An arginine on one strand of the target, a FeoA domain protein, offered an antibody both a charged side chain and a backbone open to hydrogen bonding. The starting Fv met it with CDR-H1, while CDR-H3 ran along the same strand and reached toward the neighboring helices.

Target sequence: MPLTLLKPGEVRKIVAIRGNDSVIQHLRDLGFIEGTEIRVISHVNGNLIIDIKGTRLALESSLANRIFV

Starting Fv: VH: QVQLQESGPGLVKPSETLSLTCTVSGYSITDGGAQGWIRQPPGKGLEWIGSILNKDNPWYNPSLKTRVTISVDTSKNQFSLKLSSVTAADTAVYYCARILVRLVLDDDPIRAWFDIWGQGTMVTVSS VL: QSALTQPPSASGSPGQSVTISCTGTSSGVGRINYASWYQQHPGKAPKLMIYEVSKRASGVPDRFSGSKSGNTASLTVSGLQAEDEADYYCSSRASQLSFVFGGGTKLTVL

In silico complex, binder last:
Amino acid sequence: MPLTLLKPGEVRKIVAIRGNDSVIQHLRDLGFIEGTEIRVISHVNGNLIIDIKGTRLALESSLANRIFV
Amino acid sequence: QVQLQESGPGLVKPSETLSLTCTVSGYSITDGGAQGWIRQPPGKGLEWIGSILNKDNPWYNPSLKTRVTISVDTSKNQFSLKLSSVTAADTAVYYCARILVRLVLDDDPIRAWFDIWGQGTMVTVSS
Amino acid sequence: QSALTQPPSASGSPGQSVTISCTGTSSGVGRINYASWYQQHPGKAPKLMIYEVSKRASGVPDRFSGSKSGNTASLTVSGLQAEDEADYYCSSRASQLSFVFGGGTKLTVL
């Protein structure tokens, strides 16, 4: 399911990322790899605040819709 | 109150290693995206030294890359800079900074900026 | 030499507007990529003014505005006040979390 459907506090493993090769490679370089756990912290102003590998990042909702868990 | 504070020796001898620590208060460094180091020689402009995303993902200025190490100690809420083999050209004010990162749907998805800076610490390289 | 080119100085009278440019290259390390702008008063740390081209940082007055056209980012300060006298730096992300800074512009309020 798209990451945007997770509620704050939920943790899932990444199963796929949809996008062109450039988007996928940039996200992989930041640790967005299949099997990696991702926690949704909050939904704020069209962004998801997430934890991945002990790092907190903001994701635009349109990008978060391309990350499947 | 969110604050970053640089600490370390103000004087370093040529050929030795410059070592600085940034102590973070008011938030956990795991909450703030990435951490960065920037320097400014007296009377000159800002120069990015390096960034680190968590403990595993550093990026360094190509002109300094062979001499720079940035590391993170999450248990102390600190991150550090080591610059080896210093010369007088490394005399500068050194700043630590928080880097906020936002990822967007785009061919280049990364947006990042330095949102909070330390006060800076002067390091002089002299015999 | 910085890969981002700023004029070394700019000036204006109180109440006027001034625009500071930051010009990169069309590609490579010097490409403008969602510029940010920093204000630095003498002896002080830089302060974030503008991020993602045109977004103002918290507490920054709306007389500070950012824009981009082609490979040139611009910071406009309207309604100049004496406190706006400072150095201004643009920065752009080069690749991943690598950055470049412009050489800086000294803004004088006449």
């Amino acid at each position: 399911m798209p990451l945007t459907l997770l509620k704050p506090g939920e943790v899932r493993k990444i199963v796929a990322i949809r996008g062109n090769d450039s988007v996928i490679q940039h996200l992989r370089d930041l640790g967005f790899i299949e099997g990696t756990e991702i926690r949704v912290i909050s939904h704020v102003n069209g962004n998801l605040i997430i934890d991945i590998k002990g790092t907190r990042l903001a994701l635009e909702s349109s990008l978060a819709n391309r990350i499947f868990v | 109150q969110v604050q970053l504070q640089e600490s370390g020796p103000g004087l370093v001898k040529p050929s030795e290693t410059l070592s600085l620590t940034c102590t973070v208060s008011g938030y956990s460094i795991t909450d703030g995206g990435a951490q960065g180091w920037i320097r400014q020689p007296p009377g000159k402009g800002l120069e990015w030294i390096g960034s680190i995303l968590n403990k595993d993902n550093p990026w360094y200025n190509p002109s300094l890359k062979t001499r720079v190490t940035i590391s993170v100690d999450t248990s102390k809420n600190q991150f550090s800079l080591k610059l080896s083999s210093v010369t007088a050209a490394d005399t500068a004010v050194y700043y630590c900074a928080r880097i906020l990162v936002r990822l967007v749907l785009d061919d280049d998805p990364i947006r990042a900026w330095f949102d909070i800076w330390g006060q800076g610490t002067m390091v002089t390289v002299s015999s | 030499q910085s890969a981002l080119t700023q004029p070394p100085s700019a000036s204006g009278s109180p109440g006027q507007s001034v625009t500071i440019s930051c010009t990169g290259t069309s590609s490579g390390v010097g490409r403008i990529n969602y510029a940010s702008w920093y204000q630095q008063h003498p002896g002080k740390a830089p302060k974030l003014m503008i991020y993602e081209v045109s977004k103002r940082a918290s507490g920054v007055p709306d007389r500070f505005s950012g824009s981009k056209s082609g490979n040139t980012a611009s910071l406009t300060v309207s309604g100049l006040q004496a406190e706006d006298e400072a150095d201004y730096y643009c920065s752009s992300r080069a690749s991943q979390l690598s950055f470049v800074f412009g050489g800086g512009t000294k803004l004088t309020v006449l």

Every structure here was modeled and every binding outcome predicted from those models, with nothing measured. Binder residues carry VH or VL, target residues have no prefix, and numbering runs sequentially along each chain.

The first step, VH G33D in CDR-H1, gave a far poorer predicted binder than the start. The glycine had formed a backbone hydrogen bond with that arginine, R56. Aspartate only grazed T55, R56 and L57, and the bond shifted to VH G32. A new bond from VH N54 to the K53 backbone did not compensate. There was probably little room for a charged side chain so close to the strand.

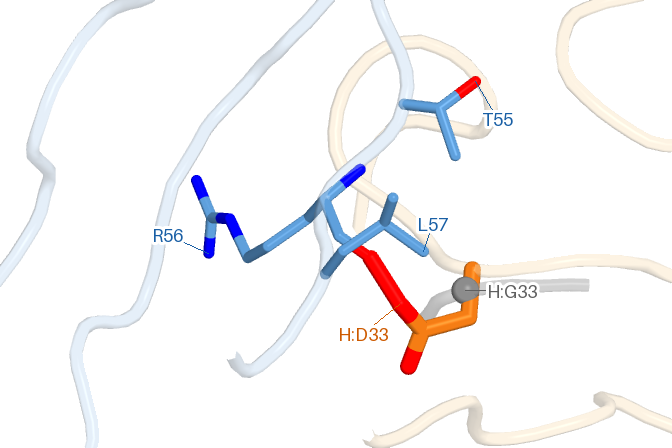
VH G33D, with the old side chain in gray, the new one in orange and target residues T55, R56 and L57 in blue. Each close-up shows one of several predicted models, with close polar atoms joined by dashes; the discussion ignores those that don't recur across predictions.

VH D107N in CDR-H3 left predicted binding about level. Asparagine kept the hydrogen bond to N20, and its backbone still bonded to S22, suggesting that neither contact needed a negative charge. The start remained the running best.

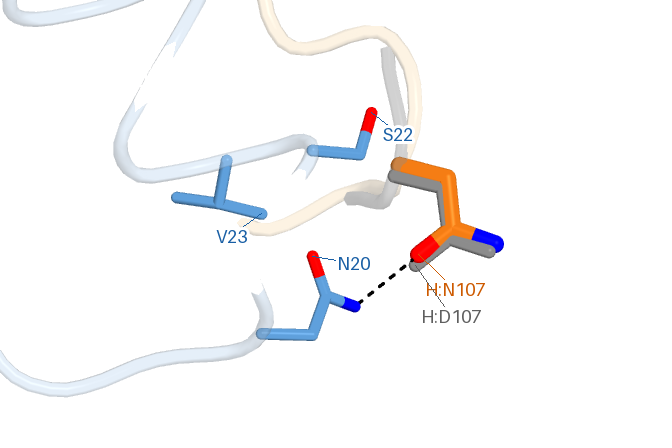
VH D107N beside target residues N20, S22 and V23.

VH N54S in CDR-H2 made a comparable predicted binder and was not kept. The asparagine had only brushed K53 and T55, and serine brushed K53 alone, so there was apparently little to lose. Elsewhere, the VH L53 backbone gained a hydrogen bond to T55, while VH R102 lost its bond to N47.

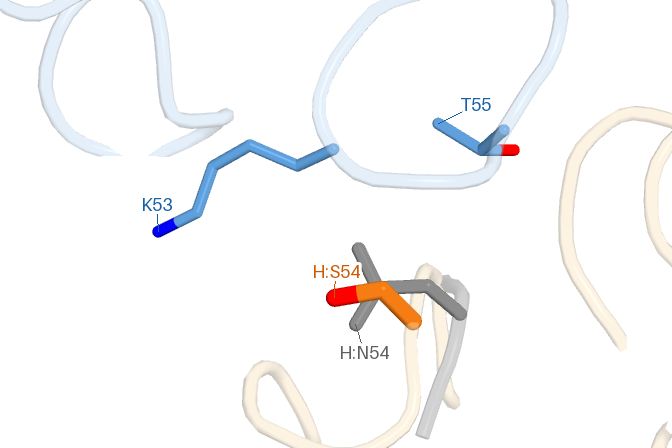
VH N54S with target residues K53 and T55.

With VL V53T in CDR-L2, predicted binding held steady, as did the running best. Neither valine nor the similarly shaped but more polar threonine made lasting contact with the target.

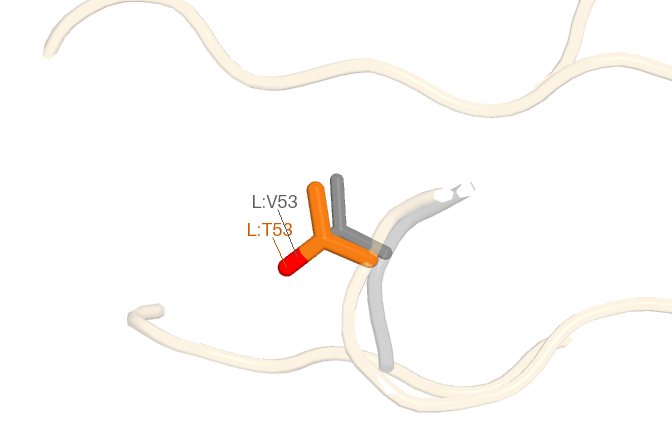
VL V53T, with no target residue close enough to draw.

VH V101I in CDR-H3 produced a better predicted binder and became the running best. Like valine, isoleucine rested against L57 and paired its backbone with that of A58. Both are branched residues suited to strands, and the extra carbon may have filled the space beside L57 more snugly. The only new contact lay elsewhere, where VL Q96 settled against D29.

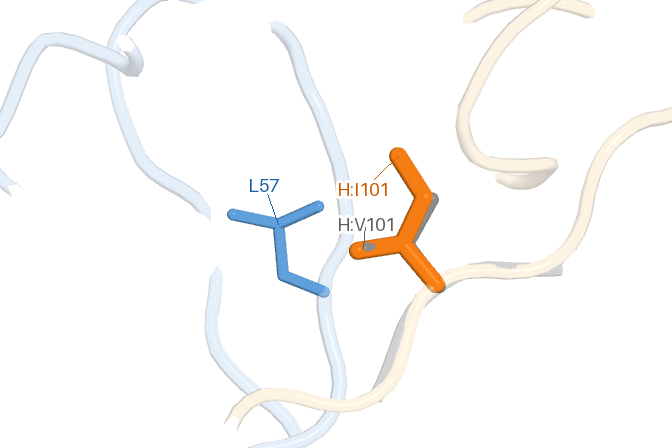
VH V101I next to target residue L57.

VH L103Q, in the same loop, was a far poorer predicted binder than the running best. Leucine had nestled among L30, F32 and L59 while its backbone bonded to A58 and E60. The glutamine variant could not be placed reliably, leaving its contacts unknown. A likely cause was the cost of burying a polar amide in such a greasy patch.

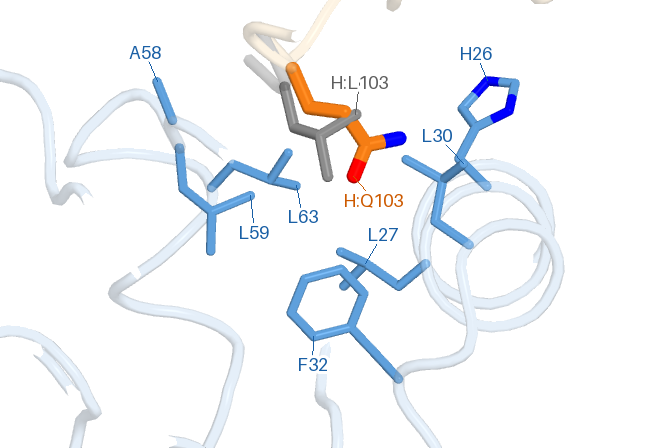
VH L103Q among target residues including L30, F32 and L59.

The mutation VH D106N made no real difference to predicted binding and was set aside. Both aspartate and asparagine merely skimmed V23, so the charge seemed to matter little. VH G32 picked up a backbone bond to R56 without evident benefit.

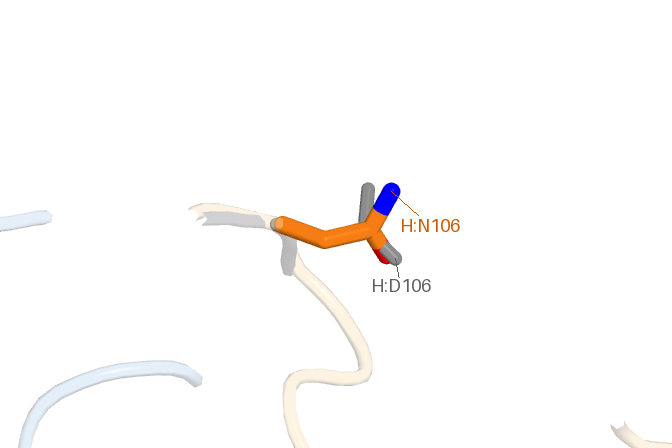
VH D106N, with no target residue near enough to show.

VH L53F in CDR-H2 yielded neither a better nor a poorer predicted binder, so leucine stayed. The aromatic ring preserved the contacts with L30 and T55 and also reached L57. The site evidently had room for a larger hydrophobic group, but touching more of the target brought no advantage.

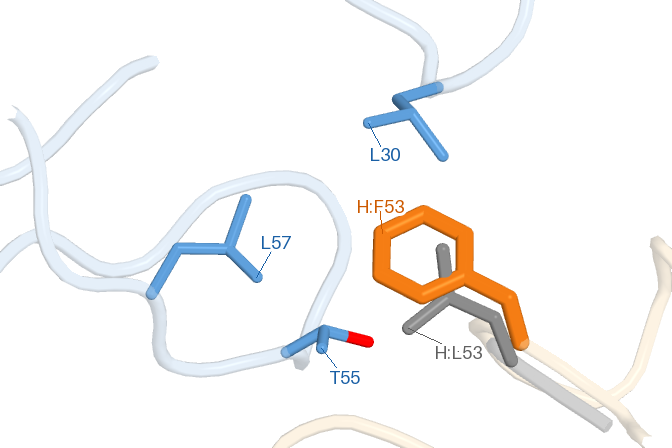
VH L53F with target residues L30, T55 and L57.

VH D107N came up again, now alongside VH I101, and was an equivalent predicted binder to the running best. The bonds to N20 and S22 survived as before. VH G32 gained its backbone bond to R56, VL Q96 lost its packing against D29, and the mutation was not carried forward.

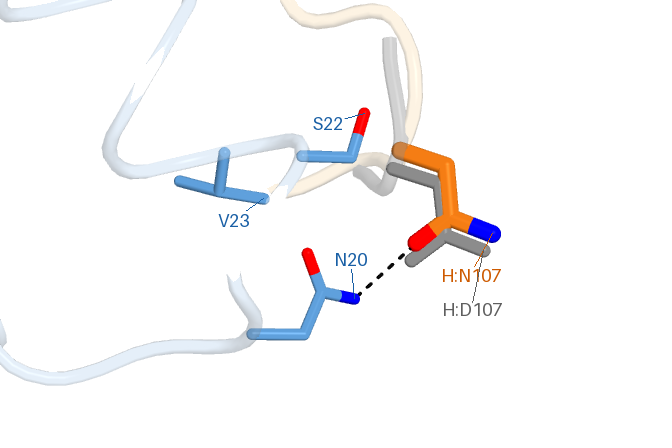
VH D107N near target residues N20, S22 and V23.

VH L53I gave a better predicted binder and joined VH V101I in the running best. Leucine had touched both L30 and T55, whereas isoleucine kept only T55. The gains came around it: VH N54 bonded to the L30 backbone, VH G32 bonded to the R56 backbone, and VH I110 met H26. Branching closer to the main chain may have helped the surrounding loops sit better on the target.

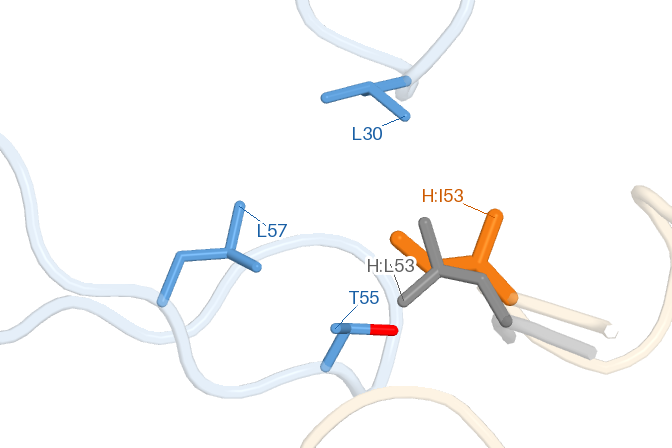
VH L53I beside target residues L30, T55 and L57.

Next door, VH N54W made a poorer predicted binder. By now the asparagine was well engaged, lying against K53 and hydrogen bonding to T55 and the L30 backbone. Tryptophan kept the L30 bond and spread across L30, I52, K53 and T55, but the bonds to T55 disappeared, as did that between VH G32 and R56. Broader packing apparently could not replace them.

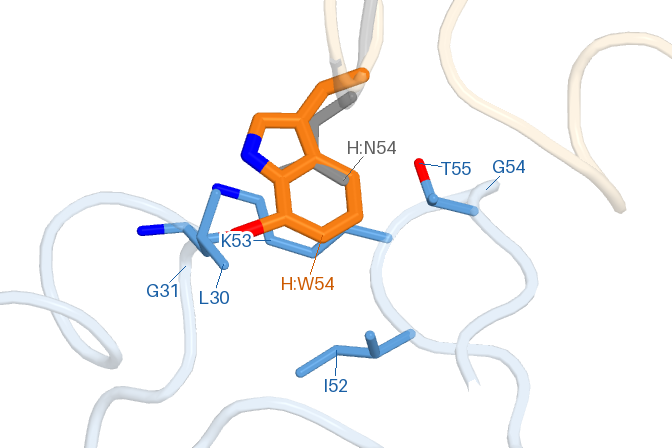
VH N54W among target residues including L30, I52, K53 and T55.

VH N54D was also a poorer predicted binder than the running best. Aspartate formed a salt bridge with K53 and kept its backbone bond to T55, but gave up the side-chain bonds to T55 and L30. VH N57 also lost its bond to the D29 backbone. The neutral amide seemed to matter once this network had formed, which would explain why serine was harmless before VH L53I.

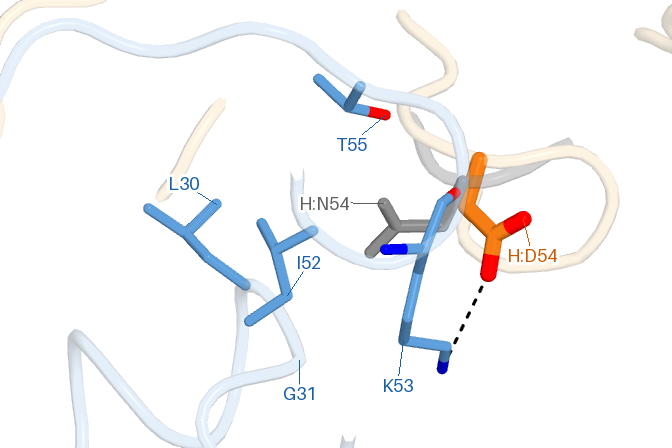
VH N54D with target residues including L30, K53 and T55.

VH S28P in CDR-H1 resulted in a better predicted binder and was carried forward. Neither serine nor proline held any steady contact with the target, but VH T30 now leaned on G54 and VH L103 reached L57. Proline restricts the backbone, so it may have acted indirectly by holding the loop in a favorable shape.

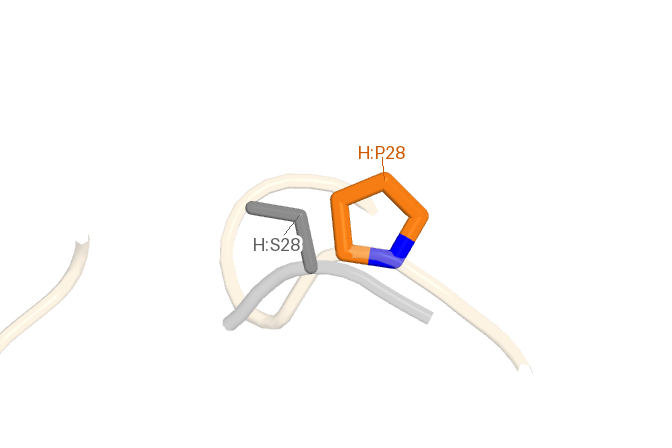
VH S28P, with no target residue within drawing distance.

VL Q96E in CDR-L3 left predicted binding essentially unchanged and was not adopted. Glutamine had hydrogen bonded to D29 and rested against it. Glutamate bonded to H26 instead and touched both residues, placing its negative charge near that of D29, while VH I110 lost contact with H26. The gains and costs may have canceled.

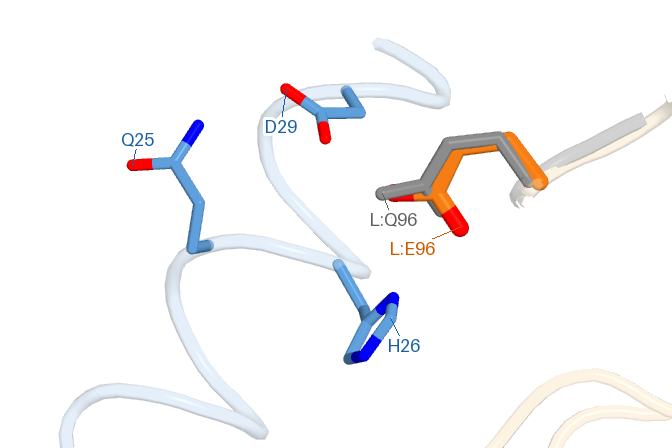
VL Q96E beside target residues Q25, H26 and D29.

VH I110L in CDR-H3 turned the running best into a much poorer predicted binder. Isoleucine had fitted against H26 and L30, but leucine scarcely reached L30, and VH L103 slipped off L57. Since the two isomers share their size and hydrophobic character, the position of the branch was probably what mattered.

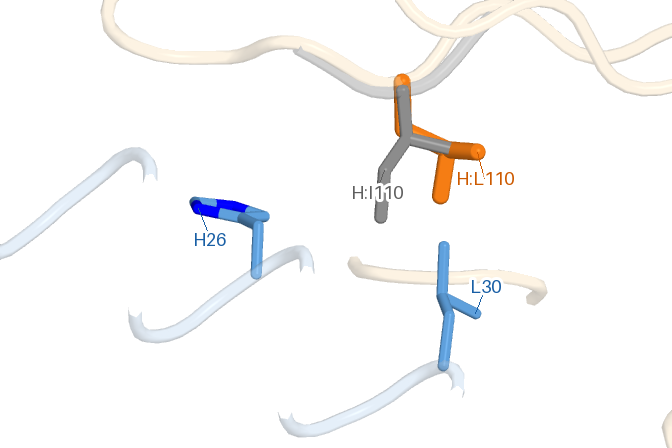
VH I110L with target residues H26 and L30.

VH L105G gave a far poorer predicted binder. Glycine retained the backbone bond to E60 but had no side chain to lay against S62, L63 and R66, and the contact between VH L103 and L57 went too. Leaving that helix uncovered, and perhaps loosening the loop, likely accounted for the drop.

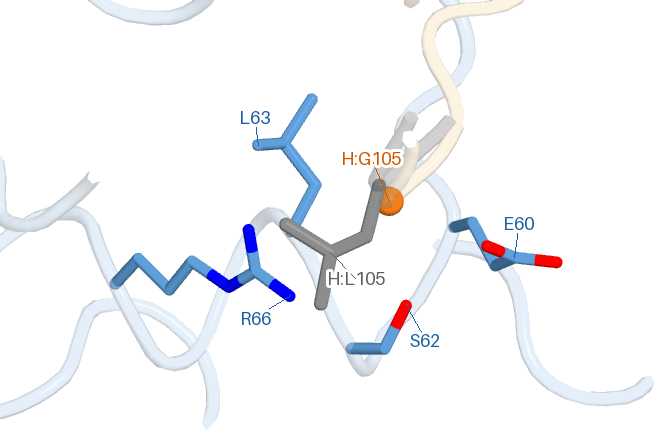
VH L105G near target residues E60, S62, L63 and R66.

VH D31W in CDR-H1 was a poorer predicted binder. Aspartate had formed a salt bridge with R56, despite sitting near the like-charged D51. Tryptophan still lay against R56 but could not pair with its charge, and VH L103 again lost L57. The salt bridge seemed worth more than relief from the nearby repulsion.

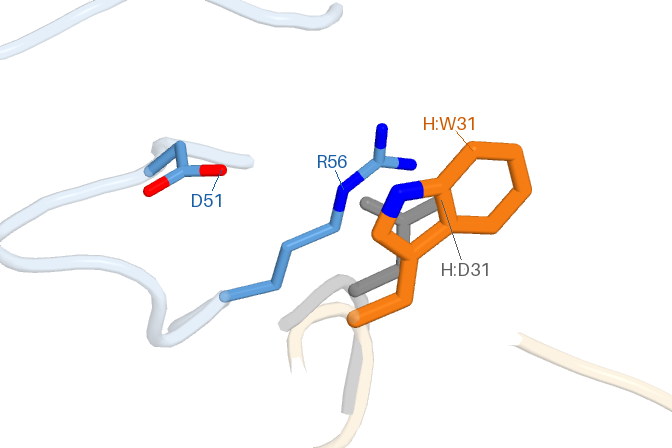
VH D31W beside target residues D51 and R56.

The best design overall combined VH S28P, VH L53I and VH V101I. It was a far better predicted binder than the start, with a confidently modeled interface.

Final Fv: VH: QVQLQESGPGLVKPSETLSLTCTVSGYPITDGGAQGWIRQPPGKGLEWIGSIINKDNPWYNPSLKTRVTISVDTSKNQFSLKLSSVTAADTAVYYCARILIRLVLDDDPIRAWFDIWGQGTMVTVSS VL: QSALTQPPSASGSPGQSVTISCTGTSSGVGRINYASWYQQHPGKAPKLMIYEVSKRASGVPDRFSGSKSGNTASLTVSGLQAEDEADYYCSSRASQLSFVFGGGTKLTVL

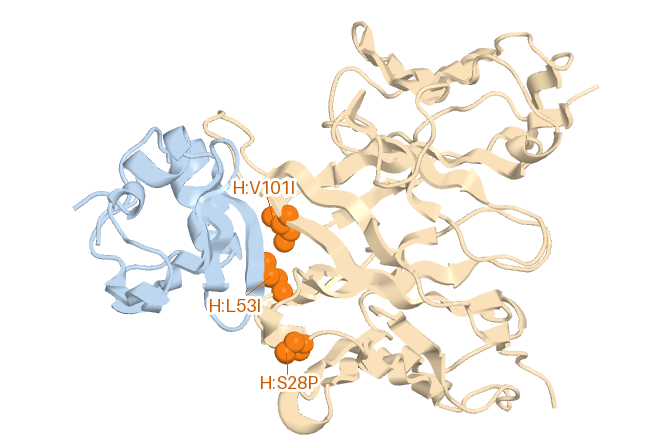
The whole final complex, with the target in pale blue, the binder in pale orange and the side chains that differ from the start as orange spheres.

Against this target, the predictions favored a CDR-H3 that paired its backbone with A58 and E60 and supplied well-fitted hydrophobic side chains: VH I101 against L57, VH L103 among L30, F32, L57 and L59, VH L105 against S62, L63 and R66, and VH I110 against H26 and L30. Around that core, they preferred isoleucine at VH 53 and a neutral amide at VH 54 beside T55, an acid at VH 31 facing R56, and proline at VH 28. Charge mattered little at VH 106, VH 107 and VL 96.

The changes to avoid, by the same predictions, were a polar residue at VH 103, loss of the side chain at VH 105, altered branching at VH 110 and an acid in place of VH G33 or VH N54. Trading the polar bonds at VH 31 or VH 54 for aromatic bulk also weakened predicted binding.